# Reshaping a nanobody against a Streptomyces phosphopantetheine-binding protein

The target is a phosphopantetheine-binding protein from Streptomyces, or possibly one domain of it.

Target sequence: MELRSRPVPGGSPDARSRAPRTATERALAAIWAEVLGSAQEDRERDFFGAGGDSLLVTRVVLRARKTWDIGLTVQVVLDHPVLKDLAEQIDLMVRSAQAPAQP

The binder is a nanobody (VHH), with three variable loops called CDR1, CDR2 and CDR3.

Starting sequence: QVKLQQSGGGLVQPGGSLRLSCAASESISRINAMGWYRQAPGNQRELVATIYGKIFPQYADSVKGRFTISRDNAKNTVYLQMNNLEPGDTAVYYCNLEKRGLGGEDEDYWGQGTQVTVSS

Computed backbone of the complex, before any changes:
């Protein structure tokens, strides 16, 4: 049996197209869910629109720092409050922290 | 081309324990997610556990408190410790690794599968 793809949460085609896509997006959605107390299934959701506030941003930052071993700041979350956009910033930071090897 | 080699599994009685291992052919220290999925006969493959980044696990509700995912970067291996097994845990278990592709999307790699059977 060949397994070519990872299963994704089921739903309407529109719901699946907005679901978190990358590993970083899914992890960040899980962090937001823990911090906000509700599932986060929309990659285009704004943290503040989902019920977040500046105090809760601090919890997101602390969890993200531990998860990815990065120097994420509160300001970066404030500048990129949409889930997919913040995930992209995290990916950039992870890539930068992991790229010391020079050929 | 990441290759994943699984080991562990087998037949156990209800209440028993097993540990699954999944060794990757390359360093896993740069991998954003590794996890375990399972598929019982007649069902779709379902998520069991994922570990994101270095230390952030997520579990399916049906296994919380019983299963633990962990990773050992020095051995390029991810583990699934399965305790208090129930007949409903019977399935083929697949290791998954998600690696960021050049186009910015994640690419999935799968292990060969290992059978876990929980039966008296």
């Amino acid at each position: 049996m060949e397994l070519r793809s990872r299963p994704v949460p089921g739903g309407s085609p529109d719901a699946r197209s907005r679901a978190p896509r990358t590993a970083t997006e899914r992890a960040l959605a899980a962090i937001w869910a823990e911090v906000l107390g509700s599932a986060q299934e929309d990659r285009e959701r704004d943290f503040f629109g989902a019920g977040g506030d500046s105090l809760l941003v601090t919890r997101v930052v602390l969890r993200a720092r531990k998860t990815w071993d990065i120097g994420l700041t509160v300001q970066v979350v404030l500048d990129h409050p949409v889930l997919k956009d913040l995930a992209e910033q995290i990916d950039l930071m992870v890539r930068s922290a992991q790229a010391p090897a020079q050929p | 081309q990441v290759k994943l080699q699984q080991s562990g599994g087998g037949l156990v009685q209800p209440g028993g324990s097993l540990r699954l291992s999944c060794a990757a052919s390359e360093s896993i220290s740069r991998i954003n997610a590794m996890g375990w999925y399972r598929q019982a006969p007649g069902n779709q493959r379902e998520l069991v556990a994922t570990i994101y980044g270095k230390i952030f696990p997520q579990y399916a509700d049906s296994v919380k408190g019983r299963f633990t995912i962990s990773r050992d970067n020095a051995k390029n291996t991810v583990y699934l410790q399965m305790n208090n097994l129930e007949p409903g845990d019977t399935a083929v278990y697949y290791c998954n690794l998600e690696k960021r592709g050049l186009g910015g999307e994640d690419e999935d790699y799968w292990g060969q599968g290992t059978q876990v059977t929980v039966s008296s």

Residues are numbered sequentially along each chain, not by an antibody scheme. The site was a largely helical face of the target, where small and hydrophobic residues such as Ala23 and Ala27 lay among charged ones such as Arg26, Asp69 and Asp91.

Every structure and outcome here is a computed prediction, not a laboratory measurement. Each trial made replacements in the baseline, the best design up to that point.

## Trial 1: Ser29Gly/Phe56Pro

The binder's Ser29, in CDR1, grazed target Gln98, while Phe56, in CDR2, lay against target Ala27, Ala30, Ile31, Glu34 and Thr67. Against the baseline, Ser29Gly/Phe56Pro was predicted to bind far more weakly and was dropped.

No reliable binding arrangement emerged. Proline may have covered too little of the patch or distorted the loop, though the glycine could also have contributed.

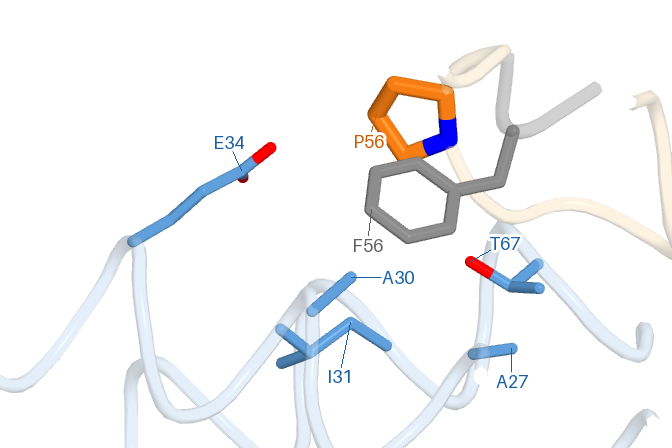
Phe56Pro laid onto the baseline pose near target Ala27, Ile31 and Thr67, with the old side chain gray, the new one orange and target residues blue. These views use one predicted model apiece and draw its polar contacts as dashes; only those that persist from model to model count as bonds in the text.

## Trial 2: Tyr52Pro

Tyr52, in CDR2, rested on target Ala23, Arg26 and Ala27. Given Tyr52Pro, the binder was expected to bind much worse, so tyrosine stayed.

The variant could not be placed with confidence. Alanines leave a shallow surface that a broad aromatic ring can cover, and proline probably could not do the same.

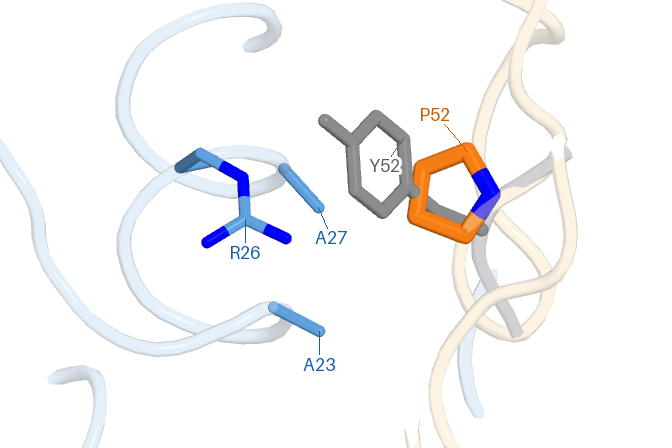
Tyr52Pro laid onto the baseline pose beside target Ala23, Arg26 and Ala27.

## Trial 3: Tyr52Glu

The same tyrosine, over target Ala23, Arg26 and Ala27, became an acidic residue. In the Tyr52Glu variant, the modelled interaction was greatly weakened, and the baseline stood.

Its placement was again uncertain. Glutamate could in principle pair with target Arg26, but covering the nonpolar surface apparently mattered more.

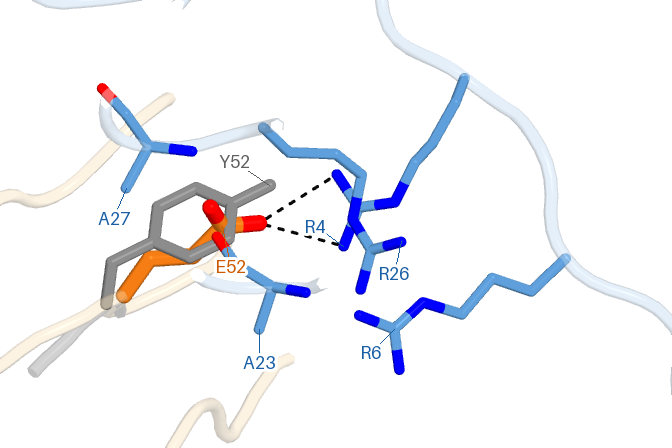
Tyr52Glu with target Arg4, Arg6, Ala23, Arg26 and Ala27.

## Trial 4: Ala33Leu/Ile55Val

Ala33, in CDR1, only brushed target Ala23, and Ile55, in CDR2, leaned on target Lys66. Placed in the baseline, Ala33Leu/Ile55Val shifted predicted binding sharply for the worse and was discarded.

No dependable complex resulted. Leucine might have crowded a tight space, or valine might have fallen short of the lysine; the pairing left this open.

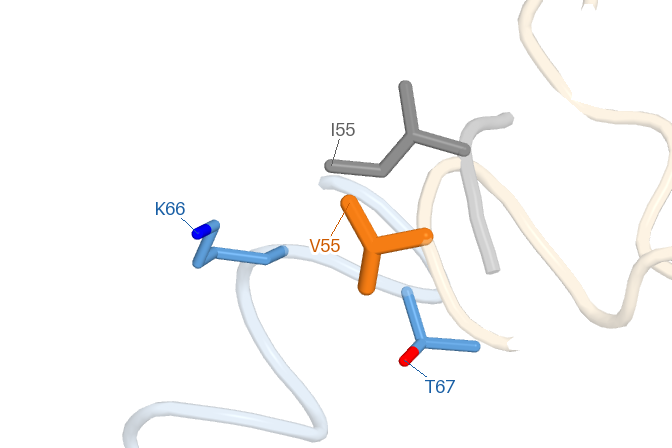
Ile55Val beside target Lys66 and Thr67.

## Trial 5: Asn32Gln

Asn32, in CDR1, made marginal contact with target Ala23, Thr24 and Asp91. Asn32Gln was predicted to be about equivalent to the baseline and was not adopted.

The longer amide settled against target Ala23 and the binder shifted. In its framework, Leu47 reached target Leu3, while Tyr37 left target Arg6 and Pro7. These gains and losses may have cancelled.

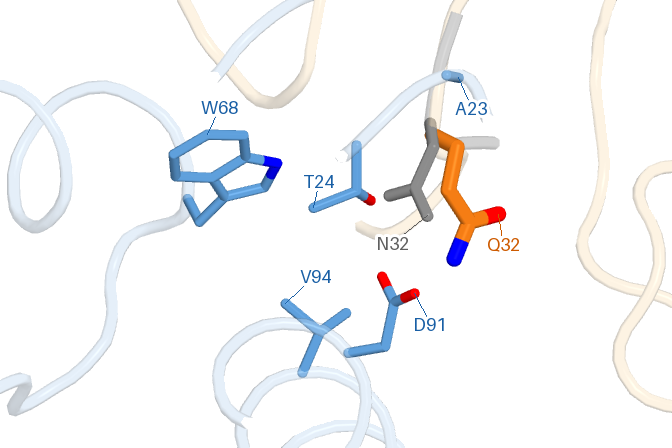
Asn32Gln with target Ala23, Thr24 and Asp91.

## Trial 6: Asn32Tyr/Arg100Ile

Asn32 lay at the edge of contact with target Ala23, Thr24 and Asp91. Arg100, in CDR3, formed a salt bridge to target Asp91, close to the like charge of target Arg95. With Asn32Tyr/Arg100Ile, the binder was expected to bind far worse, and neither replacement was kept.

The prediction gave no trustworthy pose. Isoleucine cannot form a salt bridge, and tyrosine adds considerable bulk, so either could have been responsible.

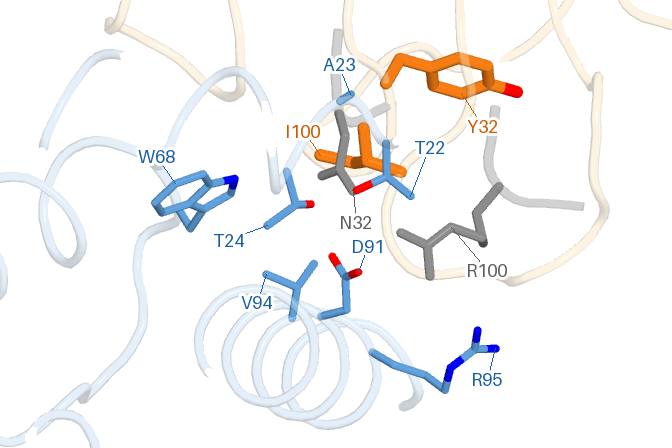
Asn32Tyr/Arg100Ile laid onto the baseline pose near target Ala23, Thr24, Asp91 and Arg95.

## Trial 7: Ile31Leu

The binder's Ile31, in CDR1, had no consistent contact with the target. In the Ile31Leu variant, the predicted interaction was strengthened, making it the new baseline.

The binder shifted, and Leu31 nestled against target Asp91, Val94 and Arg95. Neighboring Arg30 gained contact with target Asp69 and hydrogen bonds to the backbone of target Trp68 and Asp69. Leucine branches farther from the backbone than isoleucine, which probably let it fit against the valine and the nonpolar stems of the charged residues.

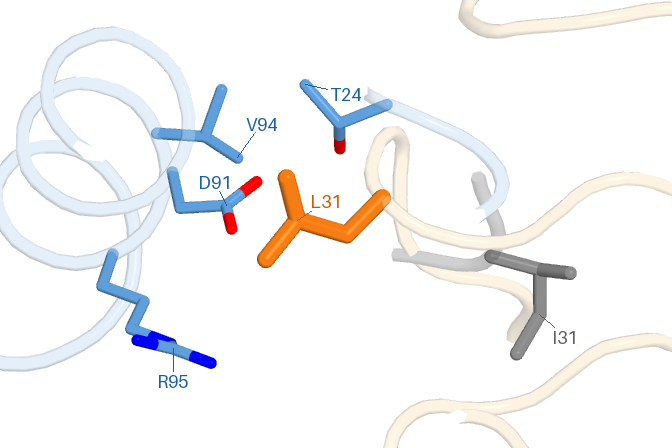
Ile31Leu with target Asp91, Val94 and Arg95, the old binder laid onto the new pose.

## Trial 8: Leu31Lys

The binder's Leu31 now sat against target Asp91, Val94 and Arg95. Introducing Leu31Lys moved predicted binding strongly in the unfavorable direction, so leucine remained.

No convincing pose was found. Although target Asp91 offered an opposite charge, lysine would also approach target Arg95 and cover Val94 less well. The position seemed to need a nonpolar side chain of the proper shape.

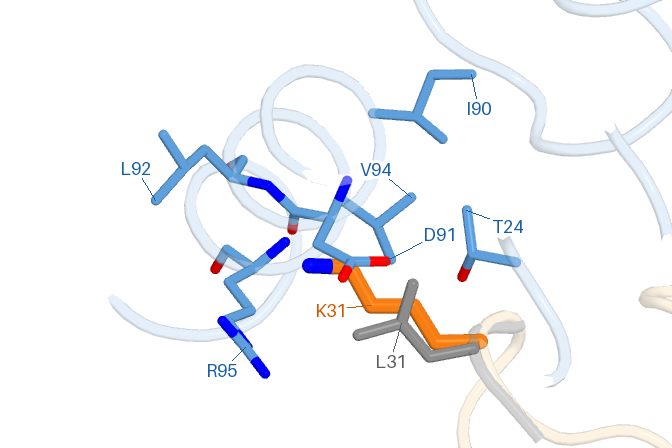
Leu31Lys laid onto the baseline pose near target Asp91, Val94 and Arg95.

## Trial 9: Arg30Ile/Glu98Leu

The binder's Arg30 touched target Val94, formed a salt bridge with Asp69, and hydrogen-bonded to the backbone of Trp68 and Asp69. Its Glu98, in CDR3, had salt bridges to target Arg6 and Arg26 and a hydrogen bond to the Ala23 backbone. Compared with the baseline, Arg30Ile/Glu98Leu was predicted to bind more strongly, and both replacements were carried forward.

Ile30 lay against target Trp68 and Val94, and Leu98 against target Ala23 and Arg26. The binder's Tyr37 and Asn96 lost contact with target Arg6. Salt bridges must compete with water, so burying nonpolar surface may have been worth more, though neither replacement could be credited alone.

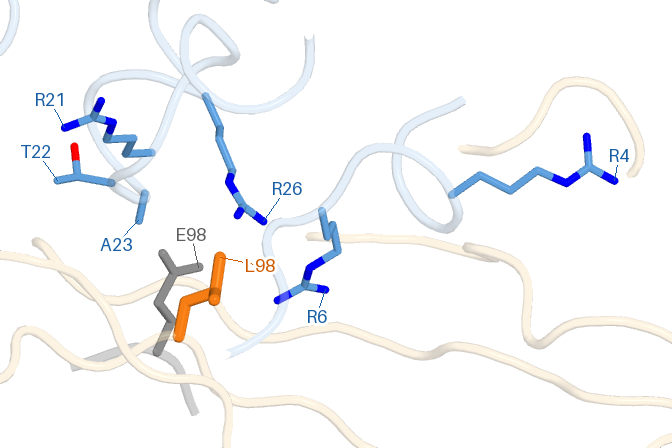
Glu98Leu with target Arg6, Ala23 and Arg26.

## Trial 10: Tyr52Asn

The binder's Tyr52 still covered target Ala23, Arg26 and Ala27. Given Tyr52Asn, the binder was expected to bind much worse, and the baseline was unchanged.

The variant found no well-defined position. Proline, glutamate and asparagine differ widely in chemistry but all lack a large ring, suggesting that the ring was what this surface needed.

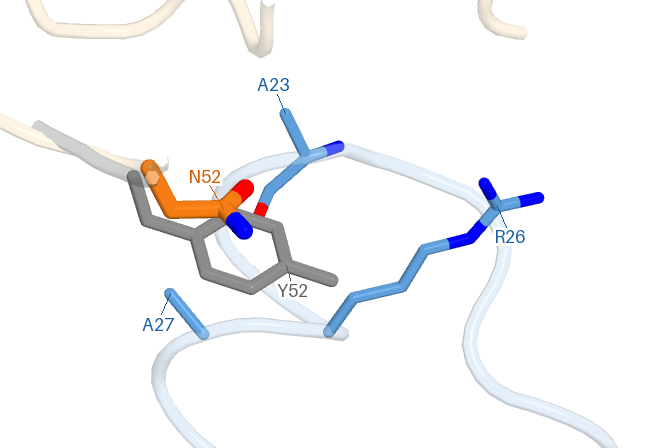
Tyr52Asn beside target Ala23, Arg26 and Ala27.

## Trial 11: Phe56Leu/Arg100His

The binder's Phe56 spanned target Ala27, Ala30, Ile31, Glu34 and Thr67, while Arg100 touched target Thr22 and paired with Asp91. In the Phe56Leu/Arg100His variant, the modelled interaction was weakened, and the pair was set aside.

Leu56 retained target Ala27, Ile31 and Thr67. His100 still touched target Thr22 but offered Asp91 a hydrogen bond in place of the salt bridge. The binder's Leu102 reached target Arg95, and its Gln58 lost a hydrogen bond to target Glu34. Either the smaller footprint or the lost charge could have explained the decline.

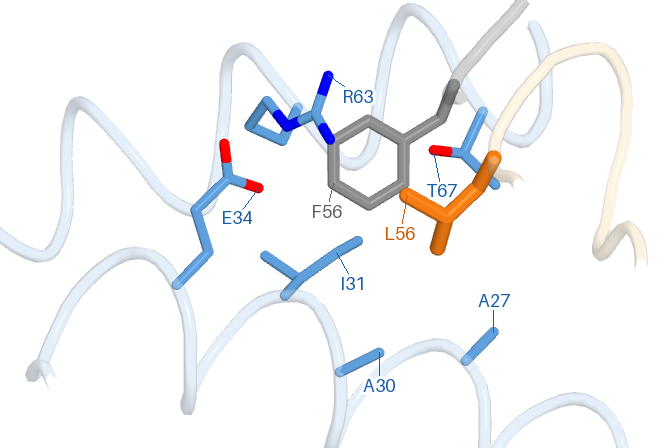
Phe56Leu with target Ala27, Ala30, Ile31, Glu34 and Thr67.

## Trial 12: Leu98Tyr/Asp106Ser

In CDR3, Leu98 contacted target Ala23 and Arg26, while Asp106 touched target Thr22 and hydrogen-bonded to the Ala23 backbone. Added to the baseline, Leu98Tyr/Asp106Ser shifted predicted binding heavily for the worse and was rejected.

The complex could not be modelled reliably. Tyrosine may have been too large, or serine too short to hold the backbone bond.

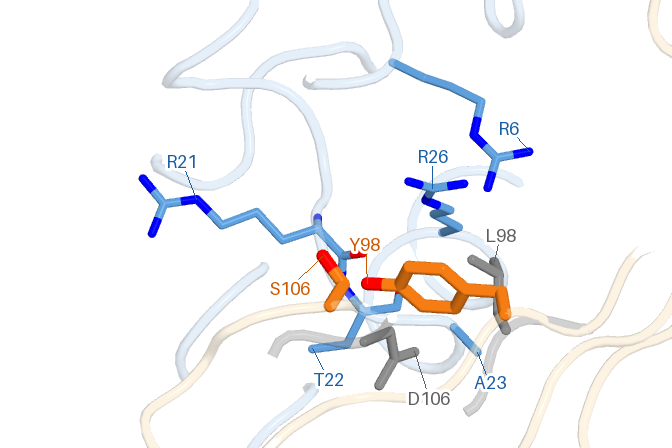
Leu98Tyr/Asp106Ser laid onto the baseline pose near target Thr22, Ala23 and Arg26.

## Trial 13: Lys54Tyr/Phe56Trp

Lys54, in CDR2, made a backbone-to-backbone hydrogen bond with target Thr67 and a salt bridge with Asp69. Phe56 occupied the patch around target Ala27, Ile31 and Thr67. Relative to the baseline, Lys54Tyr/Phe56Trp was predicted to be far weaker and went no further.

No credible pose emerged. Tyrosine removed the charge facing target Asp69, and tryptophan may have overfilled the patch.

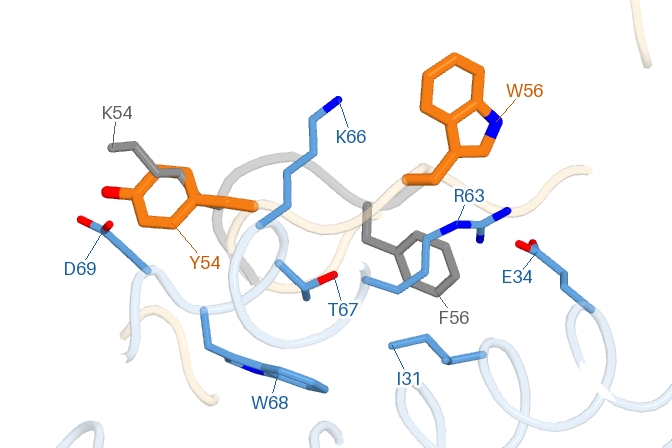
Lys54Tyr/Phe56Trp laid onto the baseline pose near target Ile31, Glu34, Thr67 and Asp69.

## Trial 14: Asn32Asp/Phe56Leu

The binder's Asn32 just reached target Ala23, and Phe56 covered target Ala27, Ala30, Ile31, Glu34 and Thr67. With Asn32Asp/Phe56Leu, the binder was expected to bind better, and this became the baseline.

Asp32 had no lasting target contact, while Leu56 sat on target Ala27, Ile31 and Thr67. The binder's Ile30 gained target Asp69, and its Gly101 backbone hydrogen-bonded to target Arg95, although Gln58 again lost its bond to target Glu34. Leucine apparently sufficed for the middle of the patch, but the contacts did not reveal which replacement brought the gain.

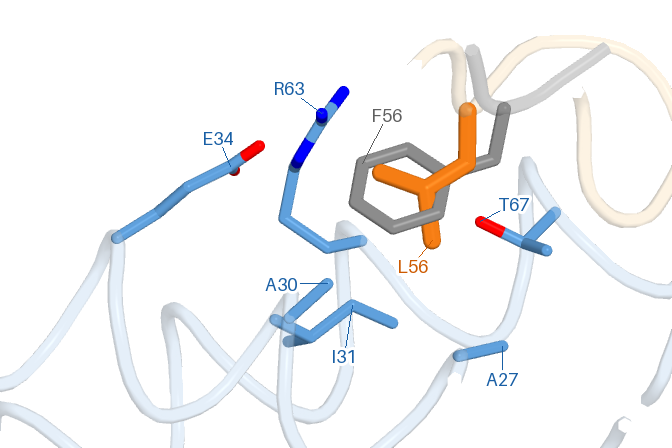
Phe56Leu among target Ala27, Ile31, Glu34 and Thr67.

## Trial 15: Lys54Leu/Leu102Phe

The binder's Lys54 held the backbone of target Thr67 and paired with Asp69, while Leu102, in CDR3, skimmed target Arg95. In the Lys54Leu/Leu102Phe variant, the computed interaction was greatly weakened, so both were dropped.

Leu54 kept the backbone bond, and Phe102 rested on target Arg95, but both Leu54 and the binder's Ile30 were out of contact with target Asp69. Losing that salt bridge was a plausible cause, consistent with trial 13, although Lys54 was never replaced alone.

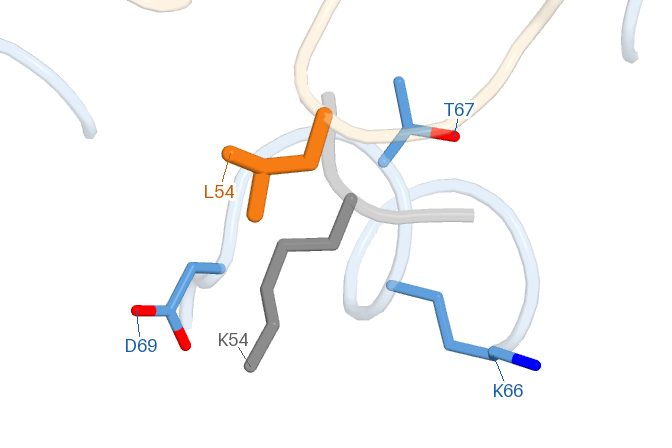
Lys54Leu beside target Lys66, Thr67 and Asp69.

## Trial 16: Arg100His

The binder's Arg100 touched target Thr22 and formed its salt bridge with Asp91, near Arg95. Placed alone in the baseline, Arg100His shifted predicted binding markedly for the worse, and arginine stayed.

His100 contacted target Thr22 and hydrogen-bonded to Asp91. Histidine is shorter and mostly uncharged at neutral pH, so the salt bridge seemed to outweigh any repulsion from target Arg95. This also suggested that histidine had contributed to the decline in trial 11.

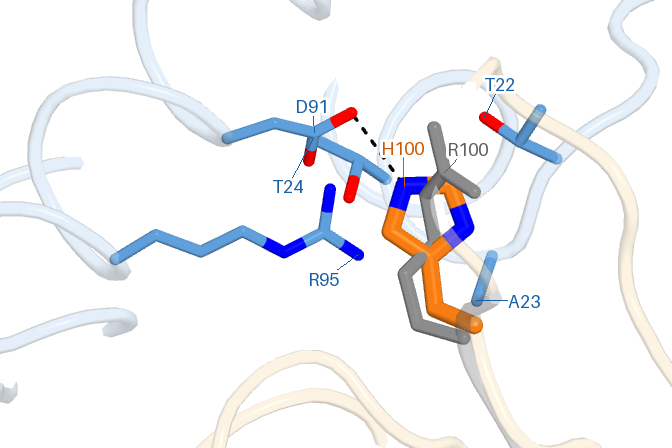
Arg100His with target Thr22, Asp91 and Arg95, the old binder laid onto the new pose.

## Trial 17: Gln58Ile/Asp108Glu

Gln58, in CDR2, touched target Ala30, while Asp108, in CDR3, had no persistent target contact. Against the baseline, Gln58Ile/Asp108Glu was predicted to bind more weakly and was not kept.

Ile58 still met target Ala30, and Glu108 grazed target Arg6. However, the binder shifted: Ile30 and Lys54 no longer nestled against target Asp69, and Gly101 lost its hydrogen bond to target Arg95. These distant losses may have caused the decline.

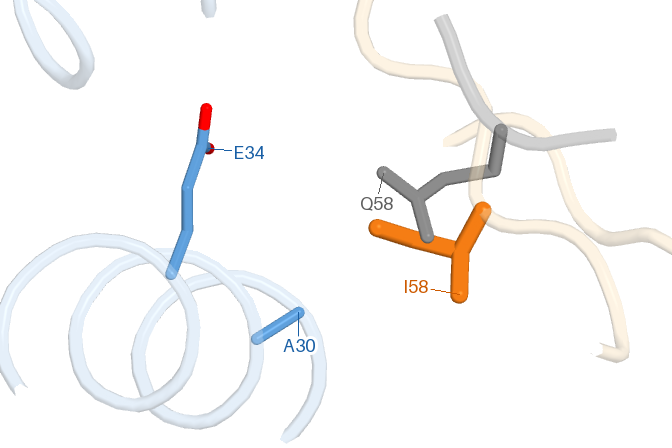
Gln58Ile beside target Ala30 and Glu34.

## The resulting design

The best design came from trial 14 and carried Arg30Ile/Ile31Leu/Asn32Asp/Phe56Leu/Glu98Leu. It was predicted to bind far better than the starting nanobody, with a confidently modelled interface.

Final sequence: QVKLQQSGGGLVQPGGSLRLSCAASESISILDAMGWYRQAPGNQRELVATIYGKILPQYADSVKGRFTISRDNAKNTVYLQMNNLEPGDTAVYYCNLLKRGLGGEDEDYWGQGTQVTVSS

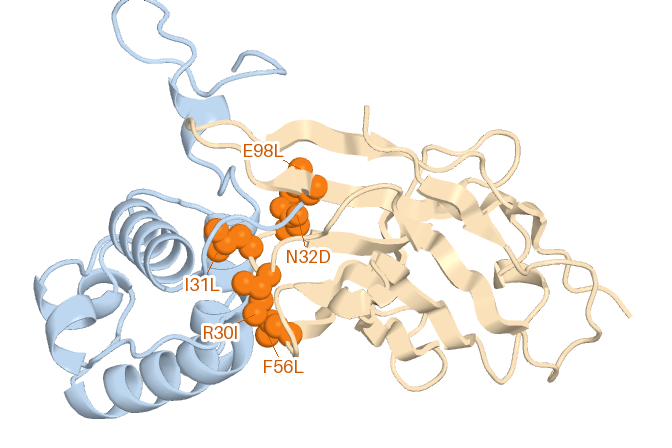
The final complex, with the target pale blue, the binder pale orange and side chains that differ from the start as orange spheres.

## What this target wants from a binder

The predictions favored nonpolar coverage of the helical face. The clearest cases were the binder's aromatic Tyr52, over target Ala23, Arg26 and Ala27, and its Leu31, against target Asp91, Val94 and Arg95. Medium-sized aliphatic side chains also suited position 30 (on target Trp68 and Val94), position 56 (on target Ala27, Ile31 and Thr67) and position 98 (on target Ala23 and Arg26), though these arrived in paired replacements.

They also favored long, positive side chains facing the target's aspartates: Arg100 at Asp91 and, less certainly, Lys54 at Asp69. Hydrogen bonds involving backbone atoms supported these contacts, linking the binder's Lys54, Gly101 and Asp106 to target Thr67, Arg95 and Ala23, respectively. Salt bridges to target Arg6 appeared dispensable.

The predictions argued against smaller or polar substitutes for Tyr52, lysine at binder position 31, and removing the charge at position 100 or probably 54. Proline or tryptophan at 56 and tyrosine at 32 or 98 also warranted caution, although each was tried only alongside another replacement.